Mutations in a minibinder designed against the Neisseria tail terminator

The target is the tail terminator from Neisseria, with the sequence: MIDREAIYTALFAKLQTAGGFKTYSRHLRHWDDVAPHEQPALFLSPVEETVQPHTATGSRYLMRANVYVYVHSDNTPSVELNRRLDALTQTMNTPHPITGQTTLPVPGVERCRIEGQIEMDEGLFGEQAFAVVPIVMLVTDAA

The starting design is a 69-residue minibinder: GPRPYLEKLKKLLIKYKKEAEIDNDLGVDLSQFDVNDLDNPVIFHQTALSVSKYIKKKEERRRRRGGRQ

Predicted complex (target, then binder):
């Protein structure tokens, strides 16, 4: 049996090591509800799971989550957004120099990284920009 | 309180949804989005990204045609 809450707790902790955010939450807030002084802001939200049989008693899980990044800047929100995305990419996608892995310290998690299309808007709302950063986790329950 | 980003996106969606219905050349389908769903932050982001994509494609088409207009 996998422990989903342990996985999301560890993922959220890892995301916080990227730094440079004034707000970290696992409860996604509407953009109008996040004041400029609370930004840059990071929100982690689960998206979906695909579950496949792996052994007679265990399963393999492809778990998807989104990281929402909000930035506010009077000058160039796109620069601040790029800085936050670079920090997240380095945190999540730099392989460990010894193990070669991009994972979490939770049993069964074989991979946890940014994977897929990062979508962003830098100009529609003037001083506001945001990105949606896809996280993919591969989790195996061999028991 | 006031929700300026919600209201701005509602106006943009209404405008470009109708425009995209008439002008199919840009390949961005806005028909799936409903102004009444924009209180949901997930739908808000999806809508904003699609509207932004539509606007970018319009600007690219305008630049390609700009030597004649």
């Amino acid at each position: 049996m996998i422990d989903r809450e342990a996985i999301y707790t560890a993922l959220f902790a890892k995301l916080q090591t990227a730094g440079g955010f004034k707000t970290y939450s696992r409860h996604l807030r509407h953009w109008d509800d996040v004041a400029p002084h609370e930004q840059p802001a990071l929100f982690l939200s689960p998206v979906e799971e695909t579950v496949q049989p792996h052994t007679a008693t265990g399963s393999r899980y492809l778990m998807r989550a989104n990281v929402y990044v909000y930035v506010h800047s009077d000058n160039t929100p796109s620069v601040e957004l790029n800085r936050r995305l670079d920090a997240l990419t380095q945190t999540m996608n730099t392989p460990h120099p010894i193990t070669g892995q991009t994972t979490l310290p939770v049993p069964g998690v074989e991979r946890c990284r940014i994977e897929g299309q990062i979508e962003m808007d830098e100009g529609l709302f003037g001083e506001q920009a945001f990105a949606v950063v896809p996280i993919v986790m591969l989790v195996t329950d061999a028991a | 309180g006031p929700r300026p980003y919600l209201e701005k996106l509602k106006k943009l969606l209404i405008k470009y949804k109708k425009e995209a219905e008439i002008d199919n050349d840009l390949g961005v389908d806005l028909s799936q989005f409903d102004v009444n769903d924009l209180d949901n932050p997930v739908i808000f982001h999806q809508t904003a990204l699609s509207v932004s994509k539509y606007i970018k494609k319009k600007e690219e088409r305008r630049r390609r045609r700009g030597g004649r207009q």

Every structure and binding outcome described here comes from computation rather than experiment.

1. Y5L+D39P, when placed in the starting design, favorably shifts predicted binding. On the binder's first helix, L5 keeps the tyrosine's contacts with target D32, F125 and Q128 and adds one with W31, suggesting that a compact nonpolar side chain fits well among these aromatic residues. Binder loop position 39 only grazes target H30 in either form. Although the new contact is at position 5, this mutant cannot separate the two mutations, and both are carried forward as the baseline.

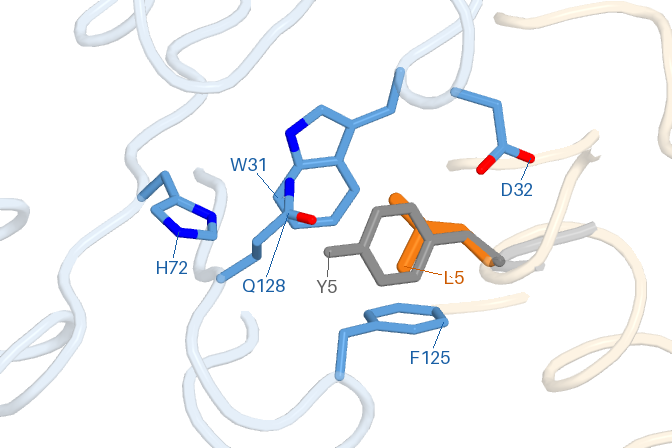
Y5L, with the old side chain in gray, the new one in orange, and target W31, D32, H72, F125 and Q128 in blue. The close-ups each come from a single predicted structure, whose polar contacts are dashed; only those that persist from model to model count as bonds in the text.

2. Relative to the baseline, L6E+S50A is predicted to bind better. Binder position 6 keeps its backbone hydrogen bond to target D32 but now sets a like charge beside it, while position 50 has no lasting target contact before or after. Binder F44 and H45 gain contact with target W31, but the mutated residues' own contacts do not explain the improvement. Both mutations join the baseline.

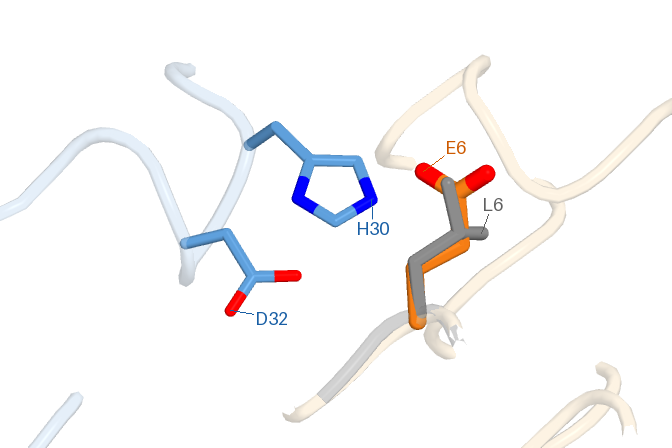
L6E beside target H30 and D32.

3. In the R3Y+S52P mutant, modelled recognition of the target is far poorer. Tyrosine gives up the arginine's salt bridge to target D33 and its contact with H30. Proline loses the serine's hydrogen bond to target D121 and may also strain the binder's second helix. Either loss could matter, and a new salt bridge from binder K53 to target E119 does not compensate. The baseline is retained.

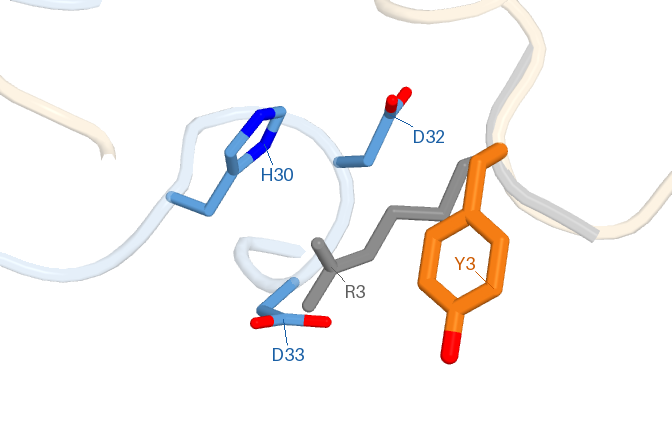
R3Y with target H30, D32 and D33.

4. Adding N40D+K53R to the baseline leaves predicted binding about where it was. Binder position 40 remains at the fringe of target H30, while R53 forms a salt bridge to target E119 that the lysine lacked. An added charge pair thus need not bring a gain, perhaps because water competes for both partners. Neither mutation is kept.

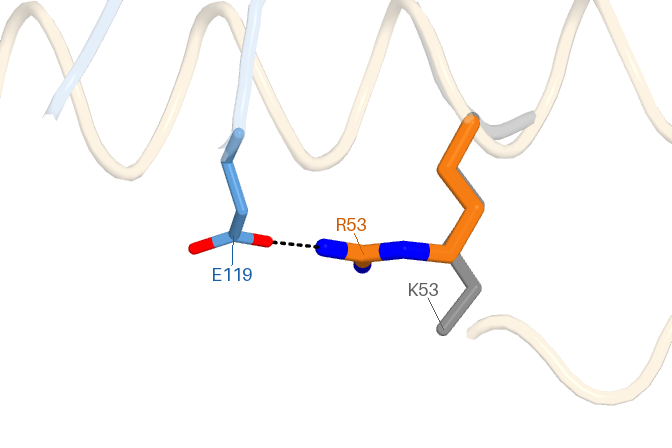
K53R with target E119.

5. Compared with the baseline, L49R+S52D is expected to bind far worse. Binder L49 lies against target E119, M120 and F130, whereas arginine retains only E119. At binder position 52, a hydroxyl that hydrogen-bonds to target D121 becomes a carboxylate next to that same acid. Lost nonpolar packing and charge repulsion are both plausible causes, and the pair is discarded.

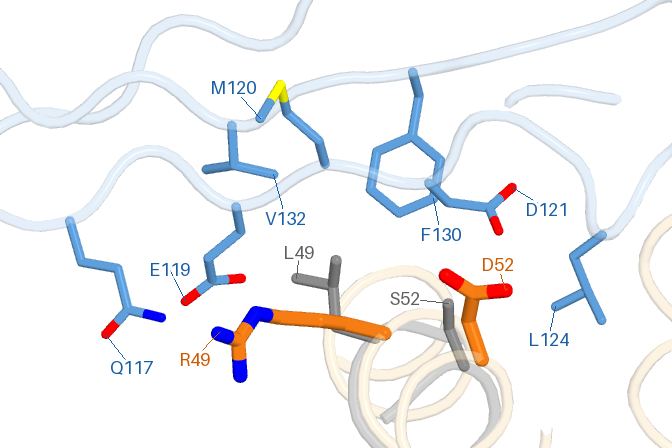
L49R+S52D among target residues including E119, M120, D121, L124 and F130.

6. With L5H+P39D, computed recognition of the target is poorer. Histidine keeps all of the leucine's partners and adds hydrogen bonds to target D32 and Q128, while binder position 39 stays marginal. One reading is that the new bonds do not repay the cost of burying a polar ring beside target W31 and F125, although P39D may contribute. The baseline stands.

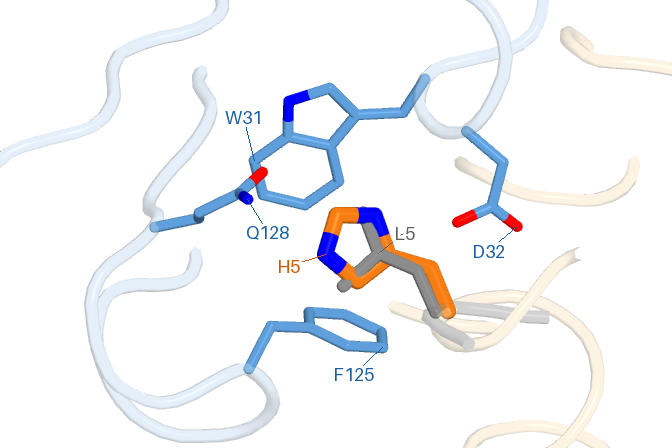
L5H with target W31, D32, F125 and Q128.

7. K53R+R68K, introduced into the baseline, leaves predicted binding essentially unchanged. Both exchanges preserve positive charge, and neither binder position touches the target consistently before or after. The salt bridge from R53 to target E119 seen in mutant 4 does not recur, which suggests that it is loosely held. Neither mutation is adopted.

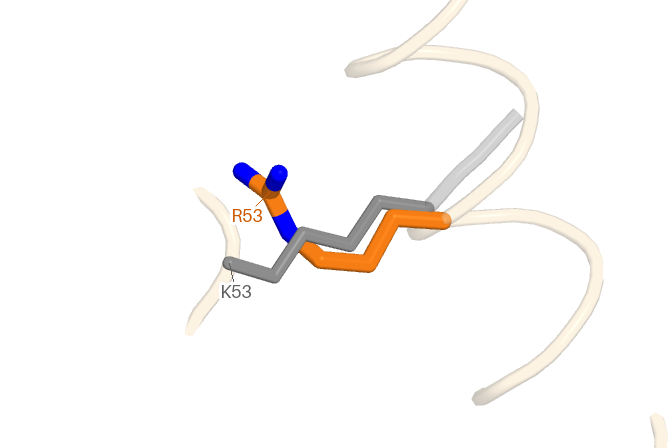
K53R, with no target residue near enough to be drawn.

8. Relative to the baseline, F44H+H45T is predicted to bind much worse. Both positions lie on the binder's second helix. H44 still meets target H30 and W31 but loses F125. T45 gains a hydrogen bond to target W31 while giving up both the packing and the hydrogen bond with Y70. The original rings probably cover this aromatic surface more fully, though their shares cannot be separated, and both stay in the baseline.

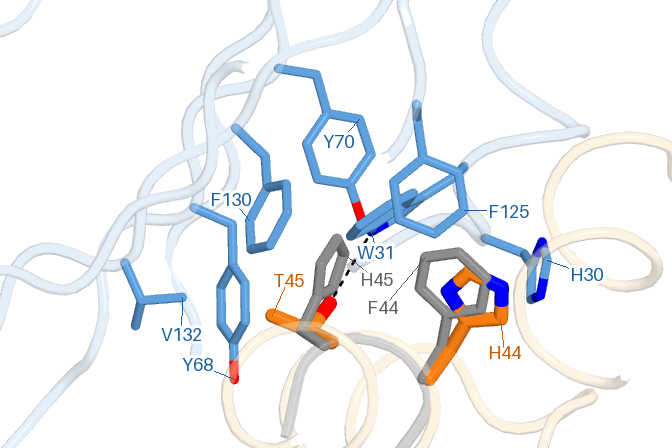
F44H+H45T with target residues including H30, W31, Y68, Y70, F125 and F130.

9. In the L5N+L49F mutant, modelled recognition is poorer. Asparagine hydrogen-bonds to target D32 and Q128 but loses W31, again trading nonpolar surface for polar bonds. Phenylalanine at binder position 49 touches target Q117 and E119 and no longer M120 or F130, so shape may matter there as well as hydrophobicity. The baseline keeps both leucines.

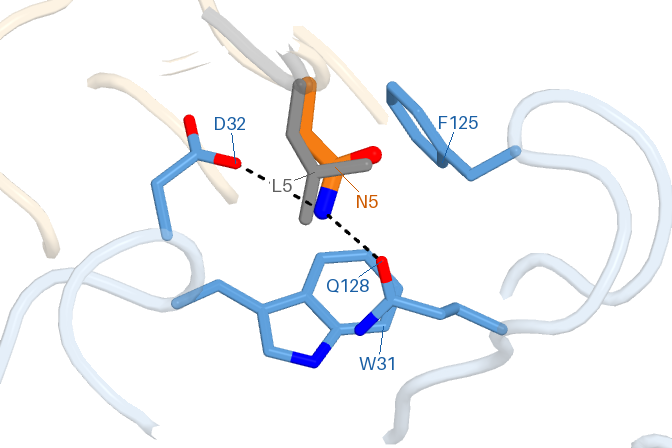
L5N with target W31, D32, F125 and Q128.

10. Placing N24P+R65N in the baseline leaves computed binding much as it was. Binder position 24 sits in a loop and position 65 late in the second helix, and neither engages the target in either form. Their absence from the interface probably explains why a stiffer loop and a lost charge are tolerated. The pair is not carried forward.

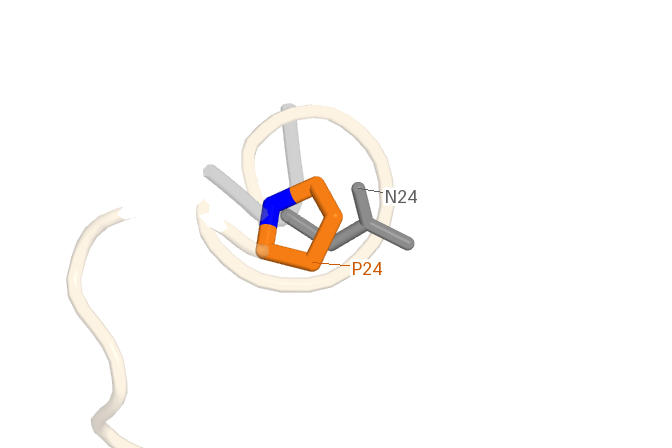
N24P, with no target residue close enough to appear.

11. Against the baseline, R3N+H45D is expected to bind far worse. The mutant has no reliable modelled placement on the target, so only the old contacts can guide interpretation. R3N removes the charge that pairs with target D33, and H45D puts a small acid where a ring met target W31, Y68, Y70 and F130. Either could unsettle the interface, and both are rejected.

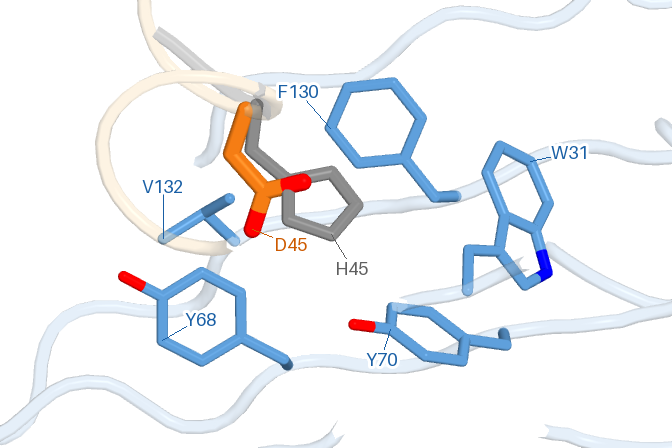
H45D laid onto the baseline's pose, with target W31, Y68, Y70, F130 and V132.

12. In the P39D+K56Q mutant, predicted recognition is intact, at about the baseline's level. Binder position 39 still only brushes target H30, and Q56 gives up a faint contact with target M120. This tolerance of aspartate at 39 points to position 5 as the likelier cause in mutants 1 and 6. The baseline is unchanged.

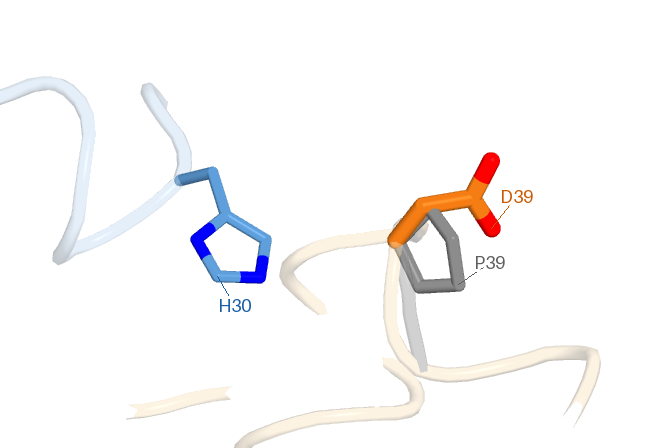
P39D beside target H30.

13. L5T+L9K, when placed in the baseline, shifts predicted binding very unfavorably. No dependable bound arrangement emerges, so the new contacts are unknown. In the baseline, both leucines project from one face of the binder's first helix onto target F125. A small polar residue and a charged one would plausibly strip that ring of its nonpolar cover. Neither is kept.

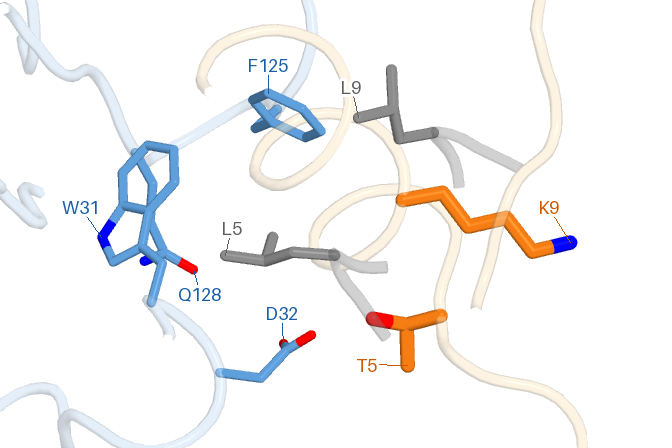
L5T+L9K laid onto the baseline's pose, with target W31, D32, F125 and Q128.

14. Relative to the baseline, P4S+L38A is computed to bind worse. Binder S4 gains a backbone hydrogen bond to target D32, and A38 preserves the one to target H30. The losses occur elsewhere, as binder R3, P41 and H45 part from target H30, R29 and W31, respectively. The rigid proline or the bulkier leucine may therefore help to position other binder residues. Both remain in the baseline.

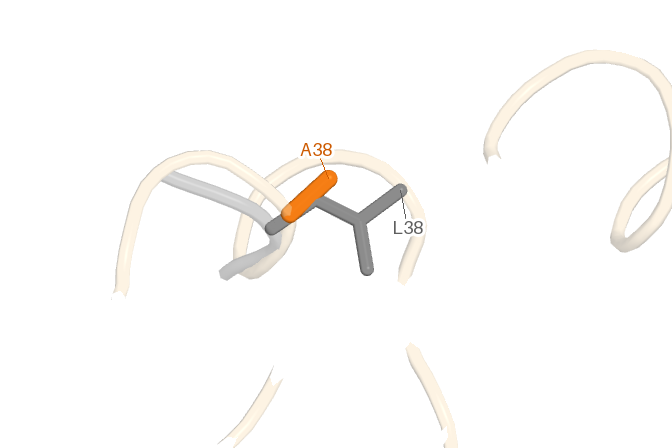
L38A, with no target residue within drawing distance.

15. With L5Y+P39D, modelled recognition of the target is far poorer. This reverses the mutations of mutant 1 while retaining E6 and A50. Tyrosine again misses target W31, and binder S52 loses its contact with target L124. Binder K8 and L12 gain contacts with target F125 and L124, respectively, without making up the deficit. The result is consistent with leucine fitting better than the larger ring, and the baseline holds.

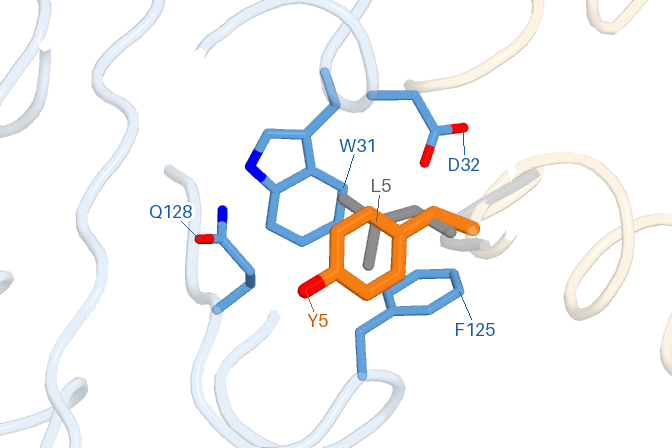
L5Y with target W31, D32, F125 and Q128.

16. Introducing L5Y+D25S into the baseline unfavorably shifts predicted binding. Binder loop position 25 is off the interface, while Y5 lacks the leucine's contact with target W31, which binder H45 also loses. A decline with two different companion mutations makes the tyrosine the likely cause, although the contacts do not explain why mutant 15 falls further. The pair is set aside.

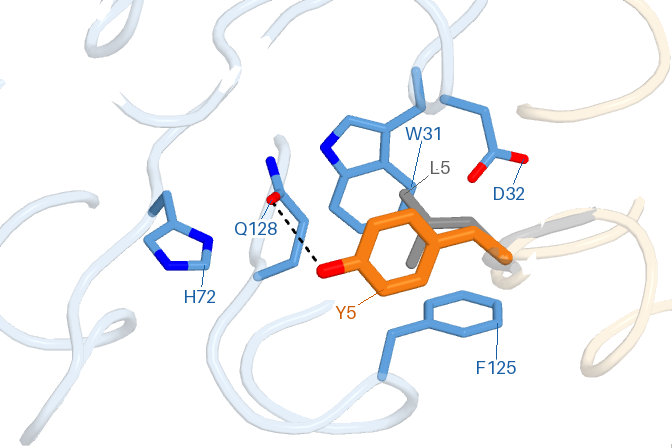
L5Y with target W31, D32, H72, F125 and Q128.

17. Compared with the baseline, L5A+E6L is expected to bind worse. Both binder positions keep their backbone hydrogen bonds to target D32, but alanine rests only against target F125, leaving W31 and Q128. Being nonpolar seems insufficient at position 5 without the necessary reach. E6L removes the like charge near target D32 but also undoes part of mutant 2, so its role is unresolved. Neither mutation is retained.

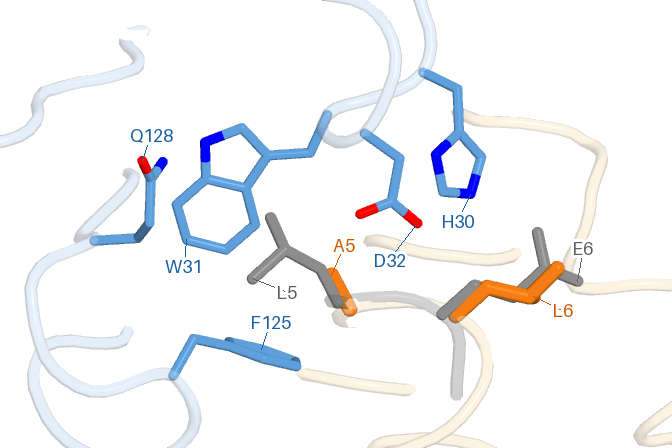
L5A+E6L with target H30, W31, D32, F125 and Q128.

18. In the P41Y+H45A mutant, computed recognition is far poorer. Tyrosine keeps the proline's contacts with target L28, R29 and H30, whereas alanine retains only target W31, losing Y68, F130 and the hydrogen-bonded Y70. This fits an important role for binder H45. However, binder L38 also loses its backbone hydrogen bond to target H30, so the nearby tyrosine may contribute. The baseline is preserved.

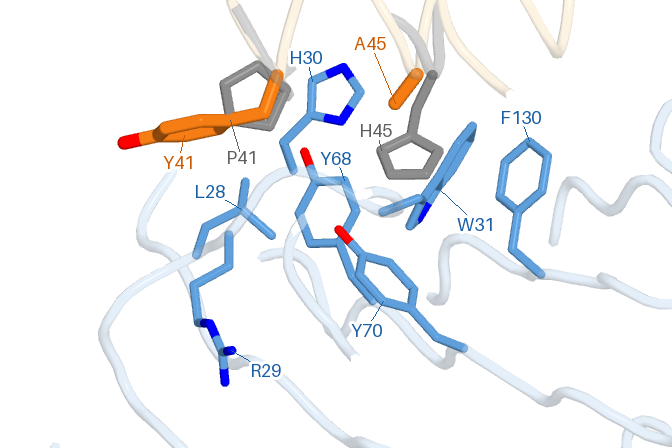
P41Y+H45A with target L28, R29, H30, W31, Y68, Y70 and F130.

19. L12M+A48V, when placed in the baseline, unfavorably shifts predicted binding. Methionine meets target L124 more fully, and valine adds target D121 to the alanine's contacts with F125 and F130. Meanwhile, binder K8 loses its hydrogen bond to the backbone of target L124, and binder H45 and S52 lose touch with target W31 and L124, respectively. Extra bulk may displace neighboring contacts in an already close fit. The pair is not adopted.

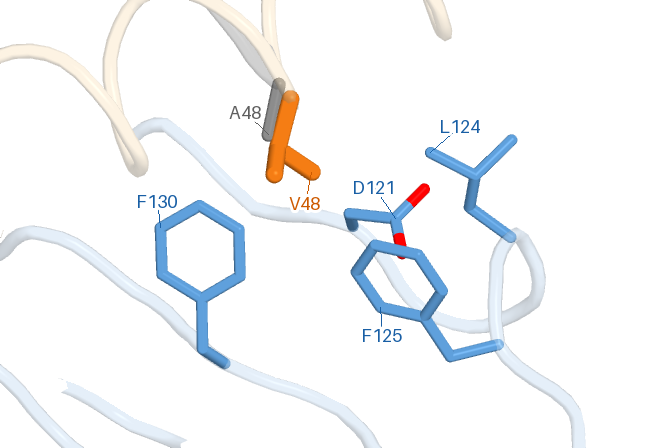
A48V with target D121, L124, F125 and F130.

The best design overall is mutant 2, which carries Y5L+L6E+D39P+S50A and is predicted to bind far better than the starting design, with a confidently modelled interface. Its sequence is: GPRPLEEKLKKLLIKYKKEAEIDNDLGVDLSQFDVNDLPNPVIFHQTALAVSKYIKKKEERRRRRGGRQ

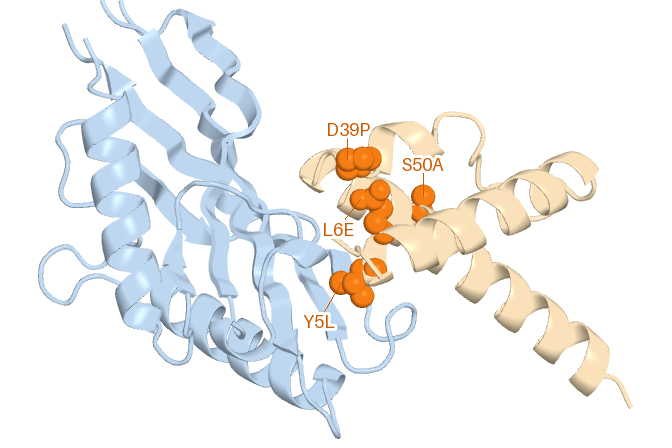
The whole final complex, with the target in pale blue, the binder in pale orange and the side chains that differ from the start as orange spheres.

The predictions favor a binder that covers the target's aromatic residues with closely fitted, mostly nonpolar side chains. On the first helix, leucine at position 5 spans target W31 and F125, with binder L9 also covering F125. On the second helix, binder F44 meets target H30, W31 and F125, while binder H45 supplies a ring that lies against target W31, Y68 and F130 and hydrogen-bonds to Y70. A small alanine at binder position 48 and a leucine at 49 complete the packing around target F130, and binder P41 and V51 meet the target loops around H30 and L124, respectively.

Around this core, the predictions favor a few specific polar partners: arginine at binder position 3 for target D33, a small hydrogen-bond donor at 52 for target D121, and lysine at 8 for the backbone of target L124. Binder E6 and A50 are worth retaining together, as are P4 and L38, although their effects may be indirect. Since all mutations come in pairs, these single-position preferences remain inferences.

The changes to avoid, according to the predictions, are polar, very small or large aromatic residues at binder position 5, loss of the ring at 45, polar or charged replacements at 9, 44 and 49, added bulk at 48 or 49, and an acid or proline at 52. The exchanges tested at binder positions 24, 40, 53, 56, 65 and 68 make little difference. Extra hydrogen bonds and salt bridges bring no evident gain in modelled binding, which appears to depend more on preserving the close fit against the target's aromatic surface.